The target was a bacterial acireductone dioxygenase.

Target sequence: MKGSRVNLKDAFEKVTFLEDRTPEHSLSGEGEDAFATLSEYRDGGVFIAHYEGKSEWERHPGDELVHVLEGQTTIFLLNGDDETLISLSAGELVVVPENVWHRFDTPSGVKVMTVTPQPTEHSIERPDN

Starting nanobody, numbered sequentially along the chain: QVQLVESGGGLVQAGGSLRLSCAASGFTFTIALFRWYRQAPGKEREWVAAIITNNGSQYYADSVKGRFTISRDNAKNTVYLQMNSLKPEDTAVYYCNVDDGSFGFFLGPYWGQGTQVTVSA

In silico complex, binder last:
């Protein structure tokens, strides 16, 4: 809720660590307890997640801030036929540009916070461009 | 207010067919994903099928692949589950679920009341 303090350590204690995340987990809804909405923010929200594994492809109607608090993840950004890889470790952040398809690969686990405009488009398969 | 209403369940002999419907109303958000689940007595609820709104992609659990088809009618805000070649193991209460996609396609808060499907030997 806007106007209320959020302690990130406390917030992460309330989510469950999702092991072996696959893009298909989104289809079944398994592992939702690994994710939380902390607040509304403009046309989107502030979100956290604690997981290991691979996400589906996503893109957003505006820039997304991705901030790694613990662990490591790699972001794959689509650039036509190519992919740009950005590795993030604890204390690092990136701004994912508006309308750029991206996915995450997290082989050992991550605690991540995002500020994400909505709605998000999703794709299980690599999207066409 | 958000409502999901399943219908089309019933009693059918093995090898038969049924078509389930889930009518959705009262949403103020964009629906990103429709899902079907089922729950047999004494068992955990299991995912059956999903359809992604933005591209129409369809996905199925291995246990129903090739026999069940998920589809939607955007004009009626309704999702369907066509169930063919039914087996006694398909006996369950079938539920639909919607998700707004707010951080992946994780389990959304919106469920229907369910419709009973019973497949006799």
């Amino acid at each position: 809720m806007k106007g209320s303090r959020v302690n990130l350590k406390d917030a992460f204690e309330k989510v469950t660590f999702l092991e072996d995340r696959t893009p298909e987990h989104s289809l079944s809804g398994e592992g939702e307890d690994a994710f939380a909405t902390l607040s509304e923010y403009r046309d989107g929200g502030v979100f956290i997640a604690h997981y290991e594994g691979k996400s589906e492809w996503e893109r957003h109607p505006g820039d997304e801030l991705v901030h790694v608090l613990e662990g490591q993840t790699t972001i794959f950004l689509l650039n036509g036929d190519d992919e740009t890889l950005i590795s993030l470790s604890a204390g690092e952040l990136v701004v994912v540009p508006e309308n750029v398809w991206h996915r995450f690969d997290t082989p050992s686990g991550v605690k991540v916070m995002t500020v994400t405009p909505q709605p998000t488009e999703h794709s299980i398969e690599r999207p066409d461009n | 207010q958000v409502q999901l209403v399943e219908s089309g369940g019933g009693l059918v002999q093995a090898g038969g067919s049924l078509r389930l419907s889930c009518a959705a109303s009262g949403f103020t958000f964009t629906i990103a994903l429709f899902r079907w689940y089922r729950q047999a007595p004494g068992k955990e609820r299991e995912w059956v099928a999903a359809i992604i709104t933005n591209n129409g992609s369809q996905y199925y659990a291995d246990s129903v692949k090739g026999r069940f088809t998920i589809s939607r009618d955007n004009a009626k805000n309704t999702v369907y589950l066509q169930m063919n070649s039914l087996k006694p193991e398909d006996t369950a209460v079938y539920y639909c679920n919607v998700d707004d996609g707010s951080f992946g396609f994780f389990l959304g808060p919106y469920w229907g009341q369910g419709t009973q499907v019973t497949v006799s030997a």

All structures and changes in binding described here came from computation, not measurement.

The first variant combined phenylalanine 105 to tyrosine with leucine 107 to valine, both in CDR3, and ranked about level with the starting design. Phe105 had only grazed the target's Ser26, Glu56 and His122, and Tyr105 similarly grazed target Phe35. The shorter Val107 kept the leucine's packing against target Gly29 and Glu32. With little gained or lost, the starting design remained the template.

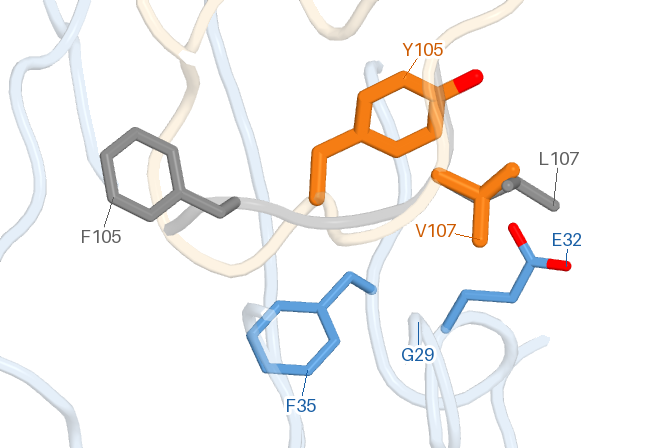
Phenylalanine 105 to tyrosine and leucine 107 to valine near target Gly29, Glu32 and Phe35, overlaid on the new pose, with old side chains gray, new ones orange and target residues blue. Each close-up shows one of several predicted models, with close polar atoms joined by dashes; only those that persist from model to model count as bonds in the text.

Swapping arginine 35 to glycine in CDR1 and phenylalanine 106 to leucine in CDR3 gave a variant that ranked far lower. Arg35 had hydrogen-bonded to the backbone of Ser26 and Leu27 in a target helix, while Phe106 lay against target His25, Gly29, Glu32 and Phe35. The variant could not be placed reliably. Glycine has no side chain to donate those bonds, a plausible cause, though the leucine may also have contributed.

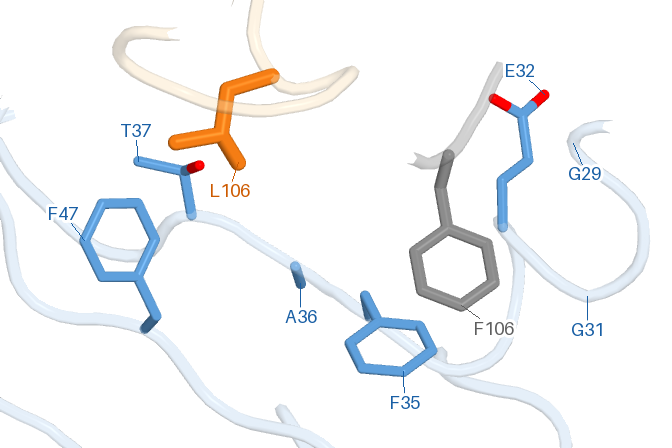
Phenylalanine 106 to leucine, superimposed on the earlier pose near target Gly29, Glu32 and Phe35.

Tyrosine 59 to aspartate in CDR2, with serine 102 to asparagine in CDR3, left the ranking essentially unchanged and was not kept. Asp59 still met target Leu27 but traded Ile124 for Glu24, and position 102 stayed marginal. The pose shifted, bringing binder Ile52 against target Leu27 and His122 and letting binder Asn55 bond to the His122 backbone. Perhaps offsetting this, framework Tyr37 lost its packing with target Ser28, and framework Trp47 its bond to the Leu27 backbone.

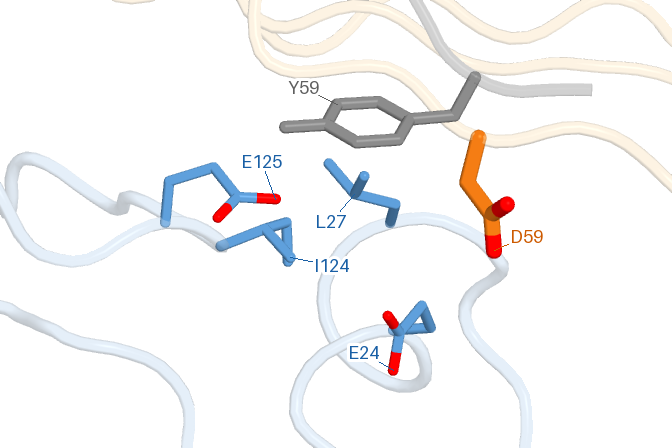
Tyrosine 59 to aspartate beside target Glu24, Leu27 and Ile124.

A variant carrying isoleucine 52 to leucine in CDR2, plus aspartate 100 to leucine and leucine 107 to valine in CDR3, outperformed the template in silico. In a shifted pose, Leu52 rested against target His122, which isoleucine had only brushed. Asp100 had lacked a stable partner, whereas Leu100 formed a main-chain hydrogen bond with the backbone of target Thr120. Val107 stayed on target Gly29 and Glu32, while binder Phe106 left target His25 and Phe35. A closer fit along the target's 120–122 stretch may explain the gain. All three swaps entered the template.

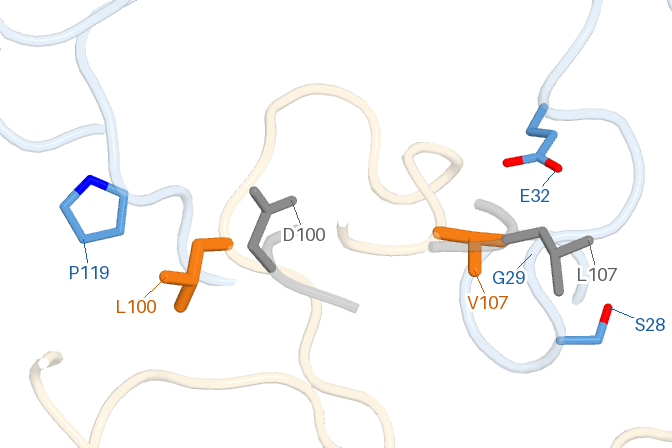
Leucine 107 to valine and aspartate 100 to leucine, with target Ser28, Gly29, Glu32 and Pro119.

Next came phenylalanine 105 to serine and valine 107 back to leucine, a pair the calculation favored. In the template, Phe105 had lain among target Leu18, Arg21, His25, Gly31 and Phe35; the small Ser105 sat against target Phe47 instead. Position 107 moved from target Gly29 and Glu32 to Gln118, and binder Asn54 gained a bond to the backbone of target His122. The new partners suggested that CDR3 had settled differently, perhaps more easily without the bulky ring. Both swaps were carried forward.

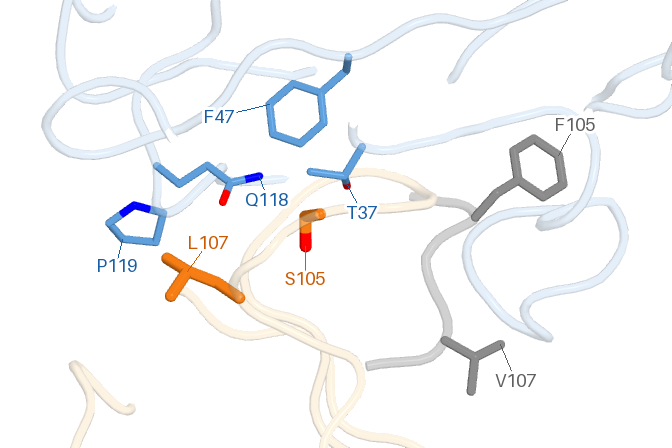
Phenylalanine 105 to serine and valine 107 to leucine, overlaid on the new pose near target Thr37, Phe47 and Gln118.

With alanine 50 to valine in CDR2 and glycine 104 to serine in CDR3, the design ranked far lower. Val50 touched target Leu27 as alanine had. The Gly104 backbone had bonded to target Thr37, whereas Ser104 leaned on target Phe47, and binder Asn54 lost its bond to target His122. The loop may have needed glycine's backbone freedom, or valine may have crowded its site; the two effects were not separated.

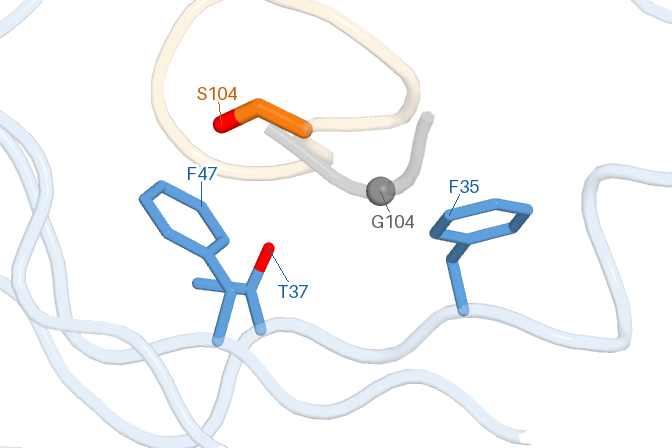
Glycine 104 to serine near target Phe35, Thr37 and Phe47.

Arginine 35 to tyrosine, together with asparagine 54 to serine and tyrosine 59 to asparagine in CDR2, was strongly disfavored by the calculation. No trustworthy pose emerged, so only the old contacts could be read. Arg35 had bonded to the target helix backbone, Asn54 to target Glu121 and His122, and Tyr59 had covered target Leu27 and Ile124. The swaps probably disturbed the hold on both helix and strand.

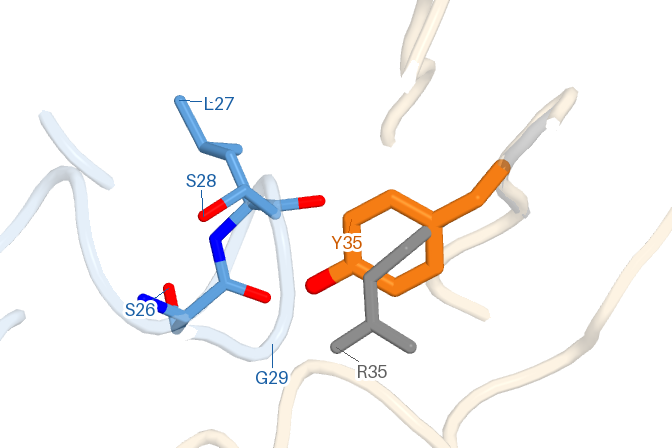
Arginine 35 to tyrosine, superimposed on the earlier pose beside target Ser26, Leu27 and Ser28.

Leucine 100 to aspartate and serine 105 to phenylalanine restored two starting residues, and the variant underperformed badly in silico. Leu100 had packed against target Pro119 and paired with the Thr120 backbone; Asp100 merely skimmed the proline. Phe105 met target Phe35 in place of Phe47. Binder Leu107 gained target Glu32, but binder Ile31 lost target Glu121. A carboxylate likely suited the nonpolar proline ring less well than leucine did, although either reversal could have caused the drop.

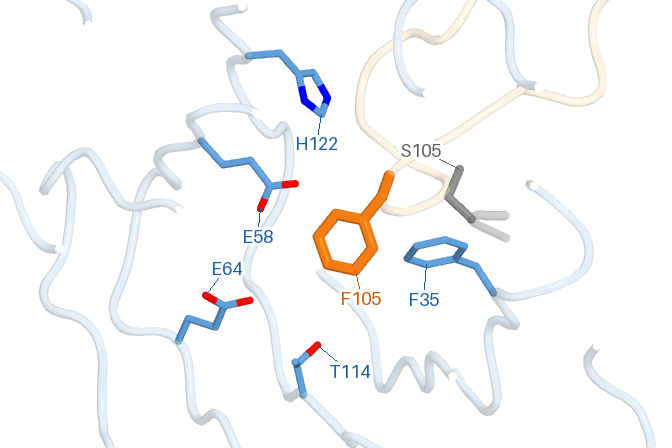
Serine 105 to phenylalanine, overlaid on the new pose near target Phe35, Glu58 and His122.

Another variant joined alanine 50 to glutamine and asparagine 55 to histidine in CDR2 with serine 102 to leucine. It ranked far below the template, and its placement was uncertain. Ala50 had fitted against target Leu27, Asn55 had hardly reached target Ser123, and Ser102 had by now formed a hydrogen bond to target Glu58. Leucine's side chain cannot make that bond, and glutamine may have been too large for the alanine's space.

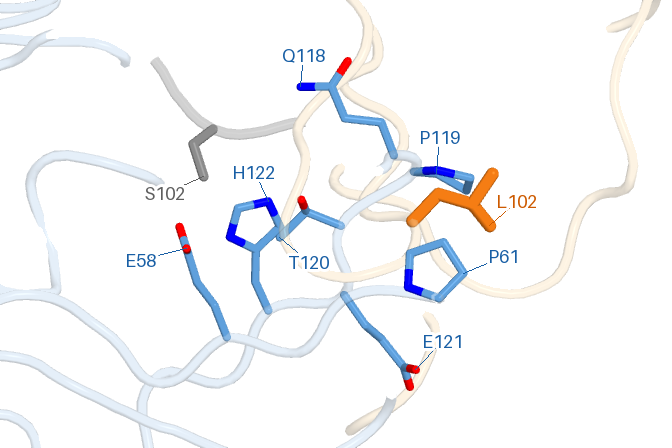
Serine 102 to leucine, superimposed on the earlier pose near target Glu58, Thr120 and His122.

Aspartate 99 to asparagine and phenylalanine 106 to threonine, both in CDR3, ranked far higher together. Asp99 had made no lasting contact, and Asn99 only brushed target His122. Phe106 had lain across target Thr37, Ser39 and Glu40, while Thr106 bonded to Thr37 through its own backbone. Elsewhere, binder Arg35 gained a salt bridge to target Glu32, and binder Phe103 added target Arg21 and Gly31, although binder Asn54 lost its packing with Glu121 and its bond to His122. Removing a negative charge facing an acidic target may have helped, as may a smaller residue that let the loop settle. This variant became the template.

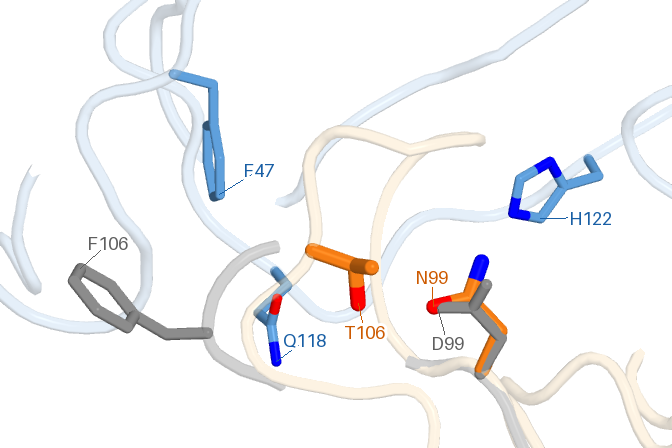
Phenylalanine 106 to threonine and aspartate 99 to asparagine, overlaid on the new pose with target Phe47, Gln118 and His122.

Leucine 52 to serine, phenylalanine 103 to histidine and leucine 107 to aspartate were then tried together, and the calculation strongly disfavored them. In CDR3, Phe103 had nestled among target Arg21, His25, Ser26, Gly29 through Glu32, and Phe35. His103 kept only Phe35 of that pocket, along with a bond to target Glu58. Ser52 let go of target His122, and Asp107 scarcely reached target Gln118. Despite some new packing nearby, binder Ser102 and Thr106 lost their hydrogen bonds. The polar replacements apparently could not match the hydrophobic fit.

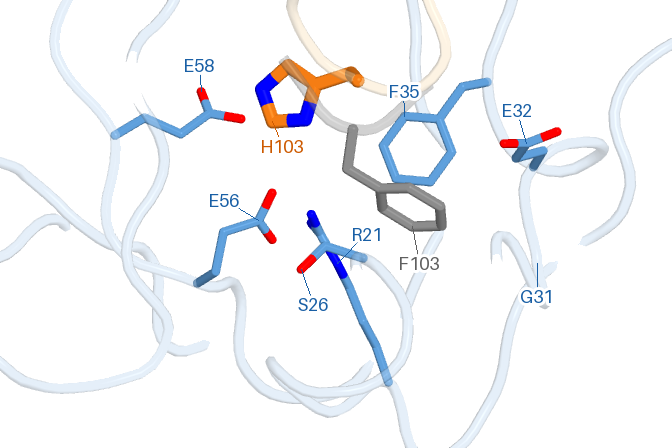
Phenylalanine 103 to histidine among target Arg21, Glu32, Phe35 and Glu58.

The combination of serine 102 to aspartate, phenylalanine 103 to methionine and leucine 107 to tyrosine also ranked far lower. Asp102 bonded to target Thr120 but sat close to target Glu58 and Glu64, where like charges probably repelled. Flexible Met103 reached only His25, Ser26 and Phe35 of the target pocket. Tyr107 stayed against target Gly44 and Gln118 without the leucine's backbone bond. Binder Arg35 lost its salt bridge, and gains at target His122 and Thr37 evidently did not compensate.

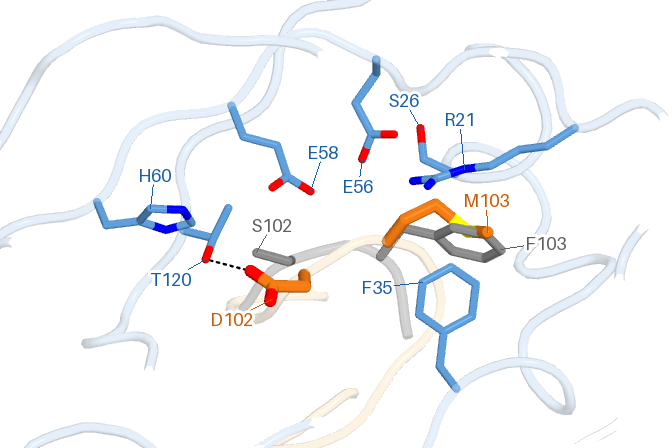
Phenylalanine 103 to methionine and serine 102 to aspartate, with target Ser26, Phe35, Glu58 and Thr120.

Tyrosine 59 to tryptophan with threonine 106 to leucine underperformed by a wide margin in silico. Trp59 kept the tyrosine's partners, target Leu27 and Ile124. Leu106 made only glancing contacts and lost the bond to target Thr37. Binder Leu107 also lost its bond to target Gln118, and binder Phe103 its contact with target Glu30. These losses pointed toward a displaced CDR3, without ruling out a cost from tryptophan.

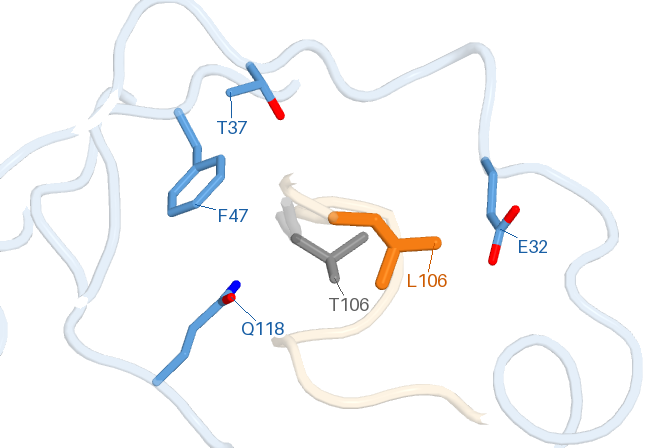
Threonine 106 to leucine near target Glu32, Thr37, Phe47 and Gln118.

A variant with alanine 50 to methionine, phenylalanine 103 to leucine and glycine 104 to lysine was heavily disfavored by the calculation. It yielded no dependable model of the complex. Long side chains replaced Ala50, against target Leu27, and Gly104, at the edge of target Glu32 and Phe35, while position 103 lost its pocket-filling ring. Crowding and poorer packing were both plausible.

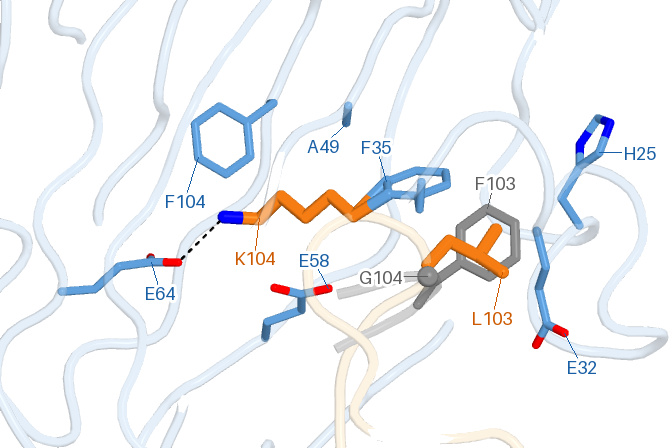
Phenylalanine 103 to leucine and glycine 104 to lysine, with target His25, Glu32, Phe35 and Glu58.

Changing leucine 33 to glutamine in CDR1 and glycine 101 to alanine in CDR3 produced a much lower ranking. The local contacts did not explain it: Gln33 met target His122 more fully than leucine had, and Ala101 kept the backbone bond to that histidine. The cost may have been indirect, since binder Leu52 came off His122, and binder Ser102 and Leu107 lost their bonds to target Glu58 and Gln118.

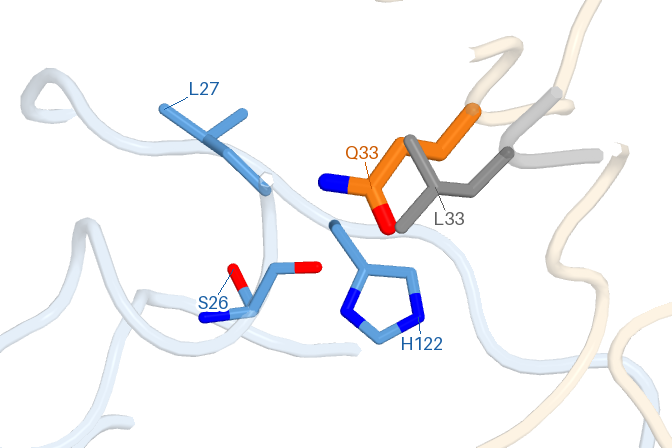
Leucine 33 to glutamine beside target Ser26, Leu27 and His122.

Arginine 35 to glutamine, paired with glycine 104 to alanine, ranked far below the template. No convincing pose was found. Glutamine is shorter and neutral, so it could not reproduce the salt bridge to target Glu32 and might not have reached the backbone of target Ser26 and Leu27. Gly104 had made little contact, so any penalty from alanine more likely involved loop shape or space.

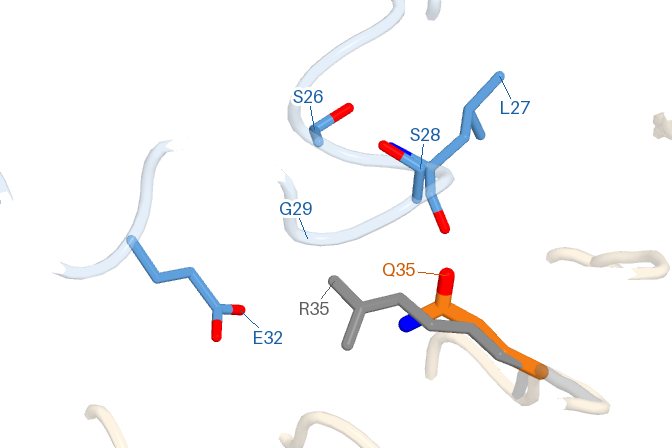
Arginine 35 to glutamine, superimposed on the earlier pose near target Ser26, Leu27 and Glu32.

The best design overall was the template carrying isoleucine 52 to leucine, aspartate 99 to asparagine, aspartate 100 to leucine, phenylalanine 105 to serine and phenylalanine 106 to threonine. It ranked far higher than the start, and its interface was predicted with confidence.

Final sequence: QVQLVESGGGLVQAGGSLRLSCAASGFTFTIALFRWYRQAPGKEREWVAAILTNNGSQYYADSVKGRFTISRDNAKNTVYLQMNSLKPEDTAVYYCNVNLGSFGSTLGPYWGQGTQVTVSA

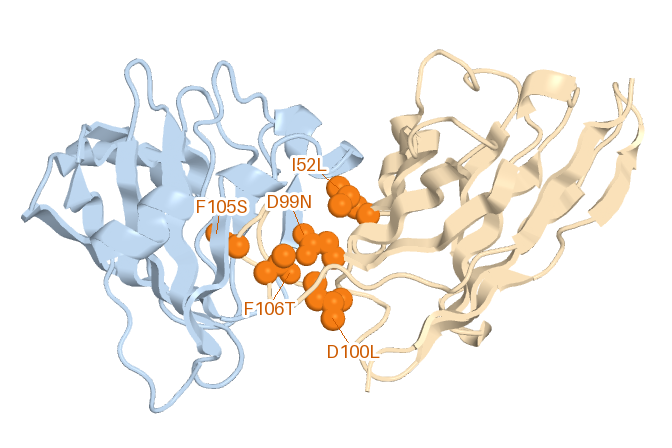
The whole final complex, with the target pale blue, the binder pale orange and side chains differing from the start as orange spheres.

The predictions favored a binder that held the target's 25–28 helix with Arg35, Tyr37 and Trp47, all bonding to its backbone, with the arginine also pairing with target Glu32. Small Ala50 and aromatic Tyr59 flanked target Leu27, though aspartate at 59 was tolerated in one early variant. Along the target's 119–122 stretch, the preferred binder offered nonpolar Ile31 and Leu52, polar Asn54, and backbone bonds from Leu100 and Gly101.

Further along CDR3, the calculations favored a small hydrogen-bond donor at 102 facing target Glu58, and phenylalanine at 103 in the pocket lined by target Arg21, His25 and Phe35. Compact Ser105 and Thr106 suited target Phe47 and Thr37, and Leu107 suited target Gly44 and Gln118. Variants were disfavored when they replaced Arg35 or Phe103, enlarged Ala50, Gly101 or Gly104, or introduced aspartate at 100, 102 or 107. Because every variant combined swaps, each of these single-position preferences remained an inference.